Q: What chemical problem does this site pose?

A: The target, a low molecular weight protein arginine phosphatase from Bacillota, mixes charged and hydrogen-bonding groups with exposed hydrophobic side chains. A minibinder must cover the greasy parts without stranding the polar ones. All structures and outcomes here are computed, not measured.

Q: The target sequence is: MKIVFVCTGNTCRSPMAEALARKWCSLNVPERGDIRVMSAGLAALAGSPVSSPALEVMKNEGISLTGHRARRFSEELARDSDLILTMSGSHKKTLVKMFPEAAEKIFTLREFAGEGNTDIADPFGQSAAVYWSCAVEIKELIDKIFHKIIKPTQGT

The starting binder is: QSLLERFVEDLEEIFEEFGLDELIDVLRKQVEKNGLKKVEDLKDLYQSVLENDDMFSALAERLTLKQFNEFVDRFYEIALNKYGVKQ

Structure prediction before any mutation:
Amino acid sequence: MKIVFVCTGNTCRSPMAEALARKWCSLNVPERGDIRVMSAGLAALAGSPVSSPALEVMKNEGISLTGHRARRFSEELARDSDLILTMSGSHKKTLVKMFPEAAEKIFTLREFAGEGNTDIADPFGQSAAVYWSCAVEIKELIDKIFHKIIKPTQGT
Amino acid sequence: QSLLERFVEDLEEIFEEFGLDELIDVLRKQVEKNGLKKVEDLKDLYQSVLENDDMFSALAERLTLKQFNEFVDRFYEIALNKYGVKQ
């Protein structure tokens, strides 16, 4: 199962979501090597590093993103992904318009978690506390999303 | 001519090409918020314009998919050519 987190630049929200999801899987379902997570940006400059505030926030979660390089979202990624999770409704609307054949697998993060349809707030240009709030919100939604994806093999 | 003025002039040309003149005020607010300090800051500022969700939404509402991709490619082409950024 391939899951792709999407934002605009792939330097802040979606790299944090990817990293938090990968950590969640390693801690909770280490036997599920078939679950693969990645991230991309609709207008990414390929090769760009994670923004400094996002690096600092993830470091406090015990995660280094110094090796992350931004990817542009592509038709191949739309076709090959099983689930596409966007940070905002604008990202979702744009992806659905760009790749209508993938519409059934595109959701906002909050929508897929069953938490309504509001956006993950854009922390850009704001304080470290706002970046922290963003990361905490993403972490909580990742937990709900992956419990939804990872169903018990017993006792339905 | 300051780095800020050159940045704005570069983007005004692109925005005019794509019929996006009304977004210049959004751009100027973004630049003021982030500040310009050096050439590397200009690269980050080009990237941060598109990472702003309000700017992204405004572009996506106004442009077709083809126009959006051309805009993004043109936008980064200026950054690469003026500031020597390699991918």
């Amino acid at each position: 199962m391939k899951i792709v987190f999407v934002c605009t630049g792939n330097t802040c929200r979606s790299p944090m979501a990817e990293a938090l999801a990968r950590k969640w899987c390693s801690l909770n379902v280490p036997e599920r090597g078939d679950i693969r997570v990645m991230s991309a940006g609709l207008a990414a400059l390929a090769g760009s590093p994670v923004s400094s505030p996002a690096l600092e926030v993830m470091k406090n979660e015990g995660i280094s993103l110094t090796g992350h390089r931004a990817r542009r979202f592509s038709e191949e990624l739309a076709r090959d992904s099983d689930l596409i999770l966007t940070m905002s409704g604008s990202h979702k609307k744009t992806l659905v318009k760009m790749f209508p054949e993938a519409a059934e697998k595109i959701f906002t993060l909050r929508e897929f978690a069953g938490e309504g349809n509001t956006d993950i707030a854009d922390p850009f240009g704001q304080s470290a506390a706002v970046y922290w709030s963003c990361a905490v919100e993403i972490k909580e939604l990742i937990d709900k999303i992956f419990h939804k994806i990872i169903k018990p093999t017993q006792g339905t | 001519q300051s780095l800020l003025e050159r940045f704005v002039e570069d983007l005004e040309e692109i925005f005019e090409e794509f019929g996006l003149d009304e977004l210049i005020d959004v751009l100027r607010k973004q630049v003021e918020k982030n500040g310009l300090k050096k050439v590397e800051d200009l690269k980050d500022l080009y990237q941060s314009v598109l990472e702003n969700d309000d700017m992204f939404s405004a572009l996506a509402e106004r442009l077709t998919l083809k126009q959006f991709n051309e805009f993004v490619d043109r936008f980064y082409e200026i950054a690469l050519n003026k500031y020597g950024v390699k991918q």

Each mutant is compared with the best design so far, the parent sequence. Binder Asn69, in helix 5, grazes target Arg72. Would Asn69His make the binder better?

A: Probably not; it looks unchanged. Histidine packs against Arg72, but binder Glu51 loses a hydrogen bond to target Thr11. The parent sequence stays.

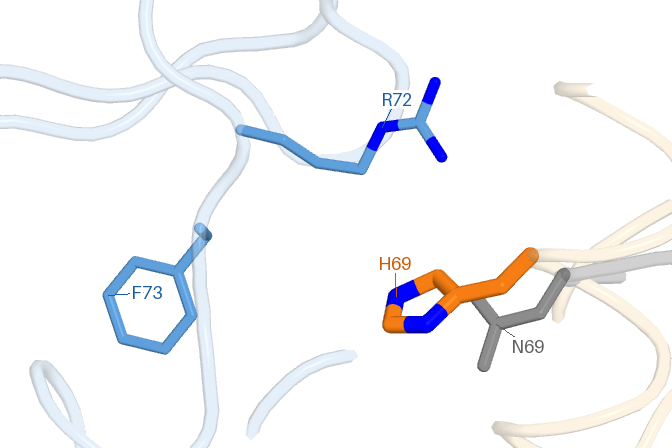
Asn69His beside target Arg72 and Phe73, with the old side chain gray, the new one orange and target residues blue. Each close-up shows one of several predicted models, with close polar atoms joined by dashes; some don't hold up in repeat predictions, and the text doesn't count them.

Q: Binder Asp53 and Asp73 form salt bridges with target Arg13 and Arg72, Leu50 skims target Thr8 and Ala43, and Gln47 has no steady partner. How does Gln47Arg/Leu50Tyr/Asp53Met/Asp73Ala change binding?

A: It is predicted to erode binding, and no reliable pose emerges. Removing both arginine partners may be responsible, though no mutation is isolated.

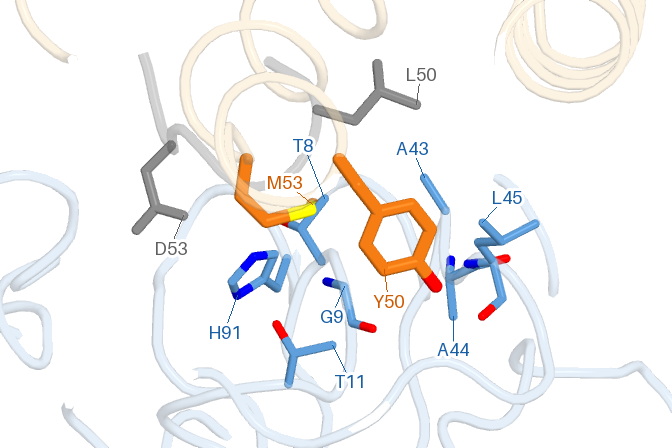
Asp53Met and Leu50Tyr, laid onto the earlier pose, near target Thr8, Ala43 and His91.

Q: Besides pairing with Arg13, binder Asp53 in helix 4 presses against the like-charged target Asp122. In which direction does Asp53Glu push binding?

A: Upward, by prediction, and it is carried forward. The longer side chain hydrogen-bonds to target Ser90 and leaves Asp122, perhaps easing repulsion. That explanation is incomplete, since it nears target Asp119 and this pose lacks the Arg13 bridge.

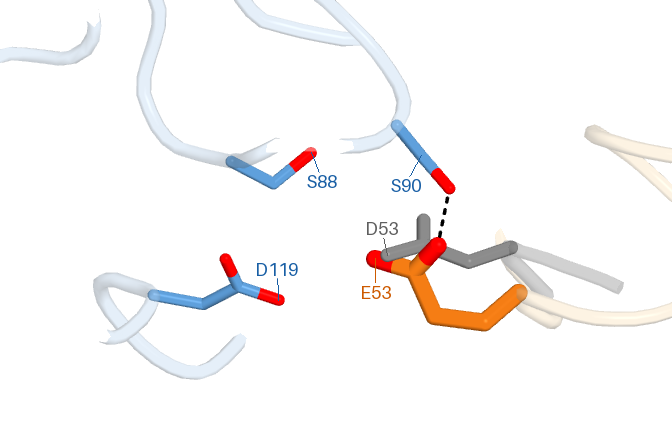
Asp53Glu near target Ser88, Ser90 and Asp119, with the old binder laid onto the new pose.

Q: Binder Phe56, also in helix 4, rests on target Leu42, His91 and Thr94. Would Phe56Ile make the binder better?

A: Probably, yes, and it is kept. Isoleucine touches target Thr8, while binder Glu53 trades its Ser90 bond for the Arg13 bridge and a hydrogen bond to His91. The smaller side chain may let the glutamate settle in.

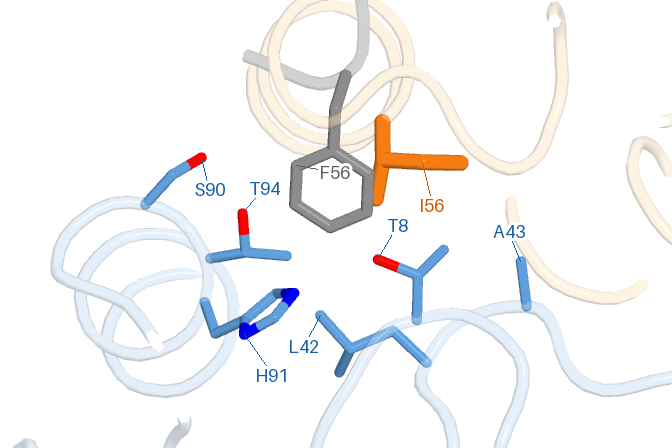
Phe56Ile among target Thr8, Leu42, His91 and Thr94.

Q: Binder Asp73, in helix 5, pairs with target Arg72. What does Asp73Gln do to binding?

A: It erodes predicted binding. Neutral glutamine hardly reaches the arginine, suggesting that the salt bridge matters. Asp73 stays.

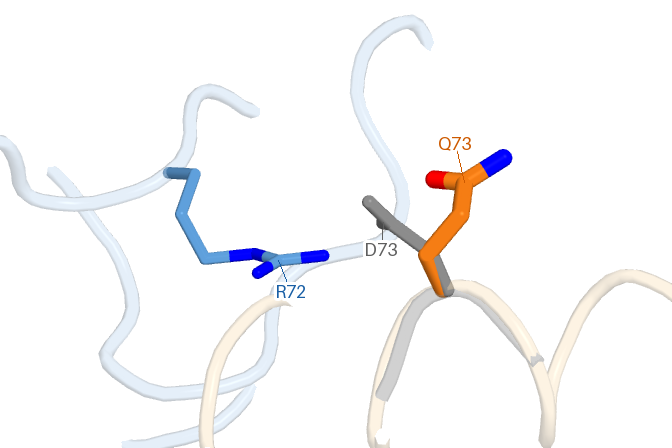
Asp73Gln beside target Arg72.

Q: Binder Glu61 pairs with target Lys93, and Leu65 lies against target Glu75, Met98 and Phe99. Binder Tyr76 hydrogen-bonds to the backbone of target Ala43 and, like Leu80, covers target Leu45. Which way does Glu61Ile/Leu65Glu/Tyr76Phe/Leu80Ala push binding?

A: Steeply downward in the prediction, with no trustworthy pose. Plausible causes include the missing tyrosine hydroxyl, reduced packing, and a new acid facing hydrophobic residues and Glu75, but they cannot be separated.

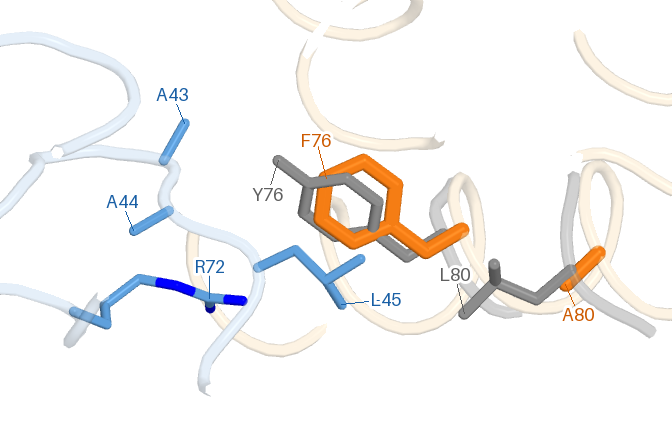
Tyr76Phe and Leu80Ala, laid onto the earlier pose, near target Ala43, Ala44 and Leu45.

Q: Binder Glu53 engages target Arg13, Ser88 and His91, while Ser57 brushes target Ser90, Lys93 and Thr94. Binder Leu80 and, faintly, Gln87 touch target Leu45. Would Glu53His/Ser57Gln/Leu80Phe/Gln87Ile improve the binder?

A: Probably not; it looks worse. His53 and Gln57 both hydrogen-bond to Ser90, Phe80 keeps Leu45, and Ile87 has no stable contact. The lost Arg13 bridge is a likely cost.

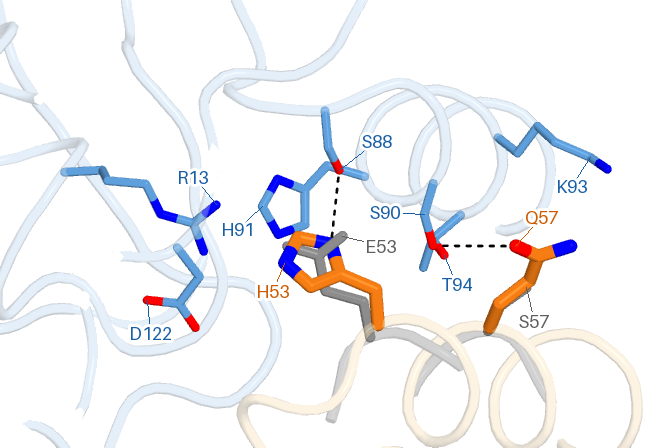
Glu53His and Ser57Gln near target Arg13, Ser90, His91 and Lys93.

Q: Binder Ala60 sits on target Thr94. Binder Tyr76 holds the target loop from Ala43 to Leu45, which Leu80 also touches and Tyr46 grazes. How does Tyr46Phe/Ala60Ser/Tyr76Leu/Leu80Tyr change binding?

A: It is expected to weaken binding sharply. Ser60 and Tyr80 retain their positions' contacts and Phe46 has none, but Leu76 keeps only Leu45. Both mutants that replace Tyr76 fare very poorly, hinting that its backbone hydrogen bond matters, though neither isolates it.

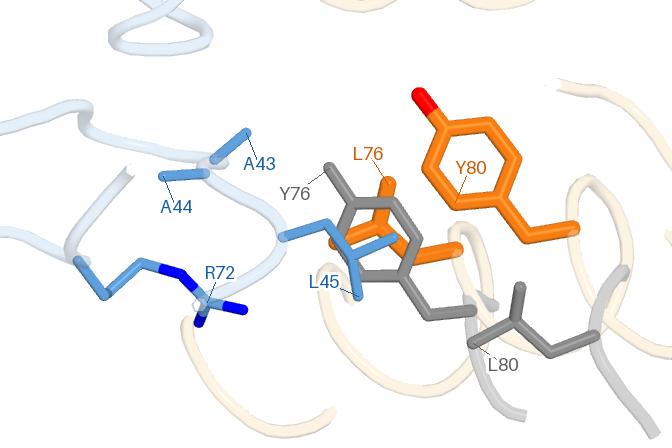
Tyr76Leu and Leu80Tyr beside target Ala43, Ala44 and Leu45.

Q: Binder Glu61, in helix 4, forms a salt bridge with target Lys93. Where does Glu61Asp push binding?

A: Nowhere; predicted binding stays about put. The shorter acid pairs with target Lys97 instead, so either lysine seems to serve. Glu61 remains.

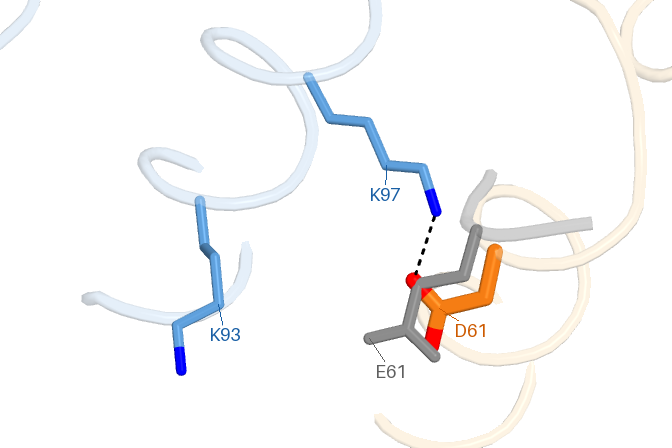
Glu61Asp with target Lys93 and Lys97.

Q: Binder Leu36 lies in a loop, with no lasting target contact. Would Leu36Ala make the binder better?

A: Probably not; it looks much the same. Alanine is also out of contact, which may explain the indifference. It is not adopted here.

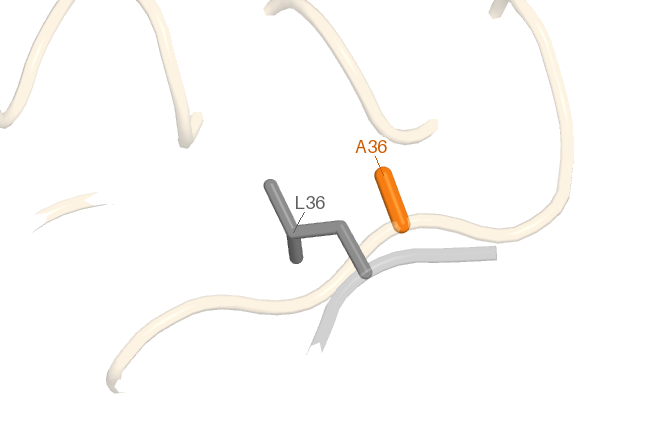
Leu36Ala, with no target residue close enough to draw.

Q: In the parent sequence, binder Asn69 now hydrogen-bonds to target Arg72. What does Asn69Tyr do?

A: It lowers predicted binding, although tyrosine packs on target Arg72 and Met98 and bonds to the backbone of target Phe73. The contacts do not explain this. Since histidine is tolerated earlier, tyrosine may simply be too large.

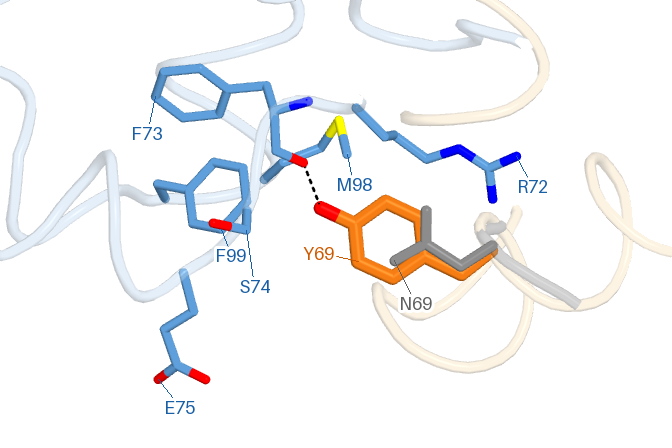
Asn69Tyr near target Arg72, Phe73 and Met98.

Q: In binder helix 3, Tyr46 grazes target Leu45 and Gln47 rests on target Phe124. Binder Ser57 only skims target Ser90, Lys93 and Thr94, and Leu80 covers Leu45. In which direction does Tyr46Thr/Gln47Phe/Ser57Val/Leu80Phe push binding?

A: Upward, as modelled, giving a new parent sequence. Phe47 spans Leu45 and Phe124, Val57 packs against Ser90 and Lys93, Phe80 stays on Leu45, and Thr46 makes no steady contact. Broader nonpolar packing probably helps, but the credit belongs to the set.

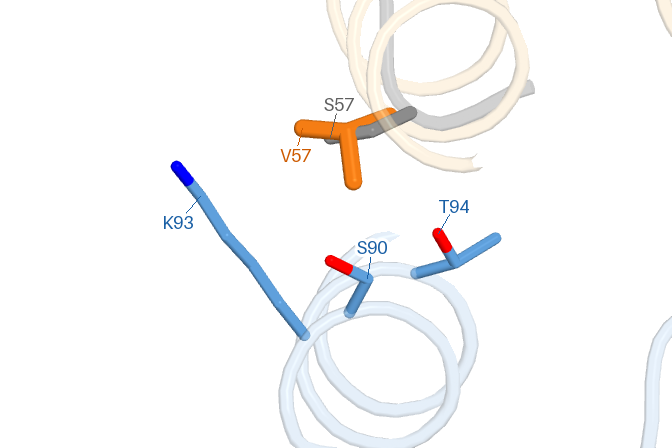
Ser57Val beside target Ser90, Lys93 and Thr94.

Q: Binder Glu53 binds target Arg13, Ser88 and His91, and Val57 leans on target Ser90 and Lys93. Binder Phe68 covers target Met98, and Val72 meets target Ala43 and Arg72. Would Glu53Asp/Val57Ala/Phe68Met/Val72Ile be an improvement?

A: Probably not; it looks worse. Asp53 keeps Arg13 and His91 but swaps Ser88 for target Thr8. Ala57 makes only glancing contact, Met68 stays on Met98, and Ile72 loses Arg72. Thinner packing and the shorter acid may both contribute.

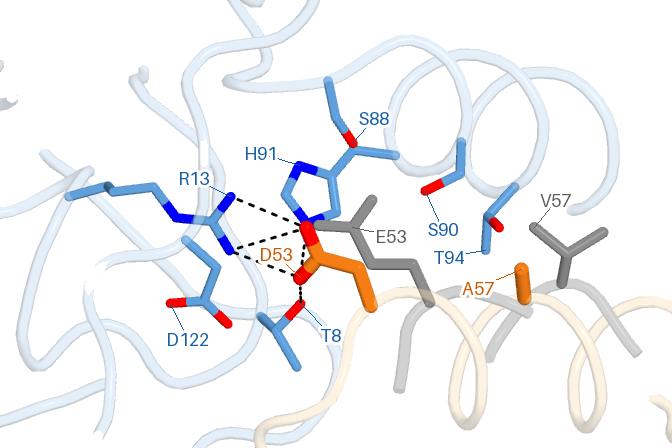
Glu53Asp and Val57Ala near target Arg13, Ser88, Ser90 and His91.

Q: Binder Phe47 spans target Leu45 and Phe124, and Leu50 brushes target Thr8 and Ala43. Binder Glu51 touches target Thr8, Phe124 and the Gly9 backbone, while Glu53 holds its polar network. How does Phe47Asp/Leu50Phe/Glu51Gly/Glu53Ile change binding?

A: It is computed to erode binding. Phe50 gains packing on Ala43, but Asp47 loses Leu45 and approaches target Asp122, Gly51 loses its contacts, and Ile53 retains only target Ser90. Any of these losses could matter.

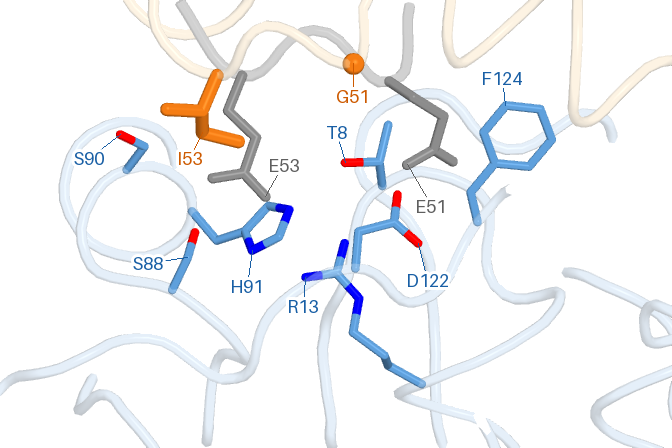
Glu53Ile and Glu51Gly near target Thr8, Arg13, His91 and Phe124.

Q: Binder Ile56 packs against target Thr8 and Thr94. Which way does Ile56Pro push binding?

A: Downward, by prediction. Proline keeps only Thr94, and binder Glu53 loses target Arg13 and Ser88. Lacking a backbone NH, proline may distort helix 4 and displace the glutamate.

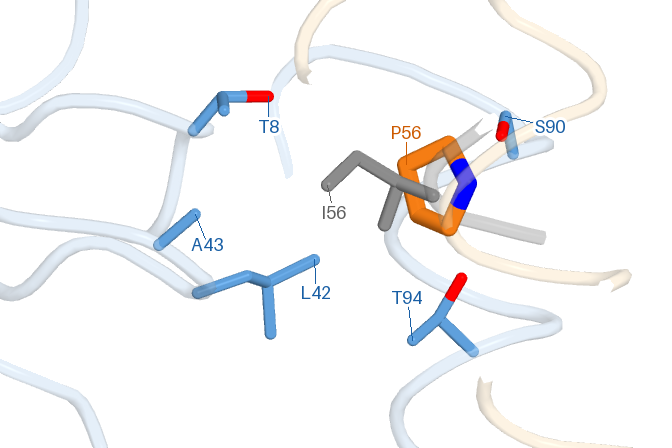
Ile56Pro among target Thr8, Leu42, Ser90 and Thr94.

Q: Binder Leu20, Leu36, Asp44 and Asn81 all lack steady target contacts. Would Leu20Val/Leu36Ala/Asp44Tyr/Asn81Thr make the binder better?

A: Probably, yes, and all four are kept. Only Tyr44, in helix 3, reaches the target, packing on Phe124 and Gly125. An aromatic ring suits that surface, and Leu36Ala alone changes little, so tyrosine is the likeliest contributor, though it is not isolated.

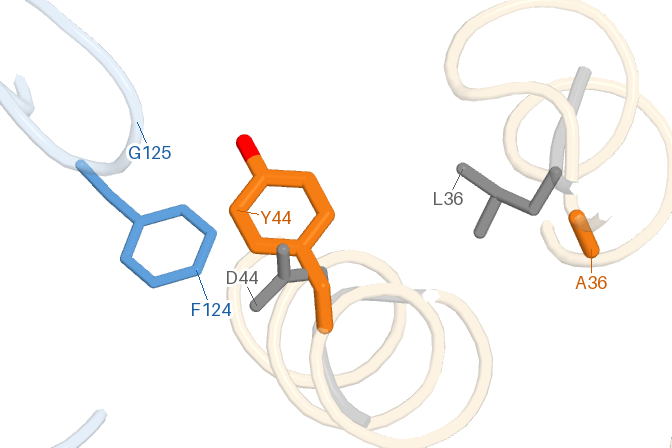
Asp44Tyr and Leu36Ala, with target Phe124 and Gly125.

Q: Which design is best overall?

A: That mutant, which has a confidently modelled interface and is predicted to bind far better than the start. Its sequence is: QSLLERFVEDLEEIFEEFGVDELIDVLRKQVEKNGAKKVEDLKYLTFSVLENEDMIVALAERLTLKQFNEFVDRFYEIAFTKYGVKQ

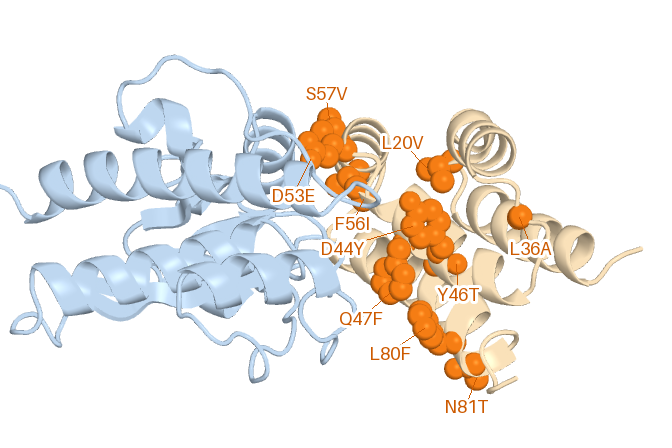
The final complex, with the target pale blue, the binder pale orange and side chains that differ from the start as orange spheres.

Q: What does this target want from a binder?

A: The predictions favor glutamate at binder position 53, reaching target Arg13, Ser88 and His91, with isoleucine at 56 nearby. They favor an acid at 73 for target Arg72, and accept either acid at 61 for the target's lysines.

Evidence from combined mutations supports Tyr76 against the target's Ala43 backbone, aromatics at 44, 47 and 80 over target Phe124 and Leu45, valine at 57, and hydrophobic residues at 65 and 68 on target Met98.

The predictions disfavor proline at 56, tyrosine at 69, removing the charges that face the arginines and, less certainly, adding acids near target Glu75 or Asp122.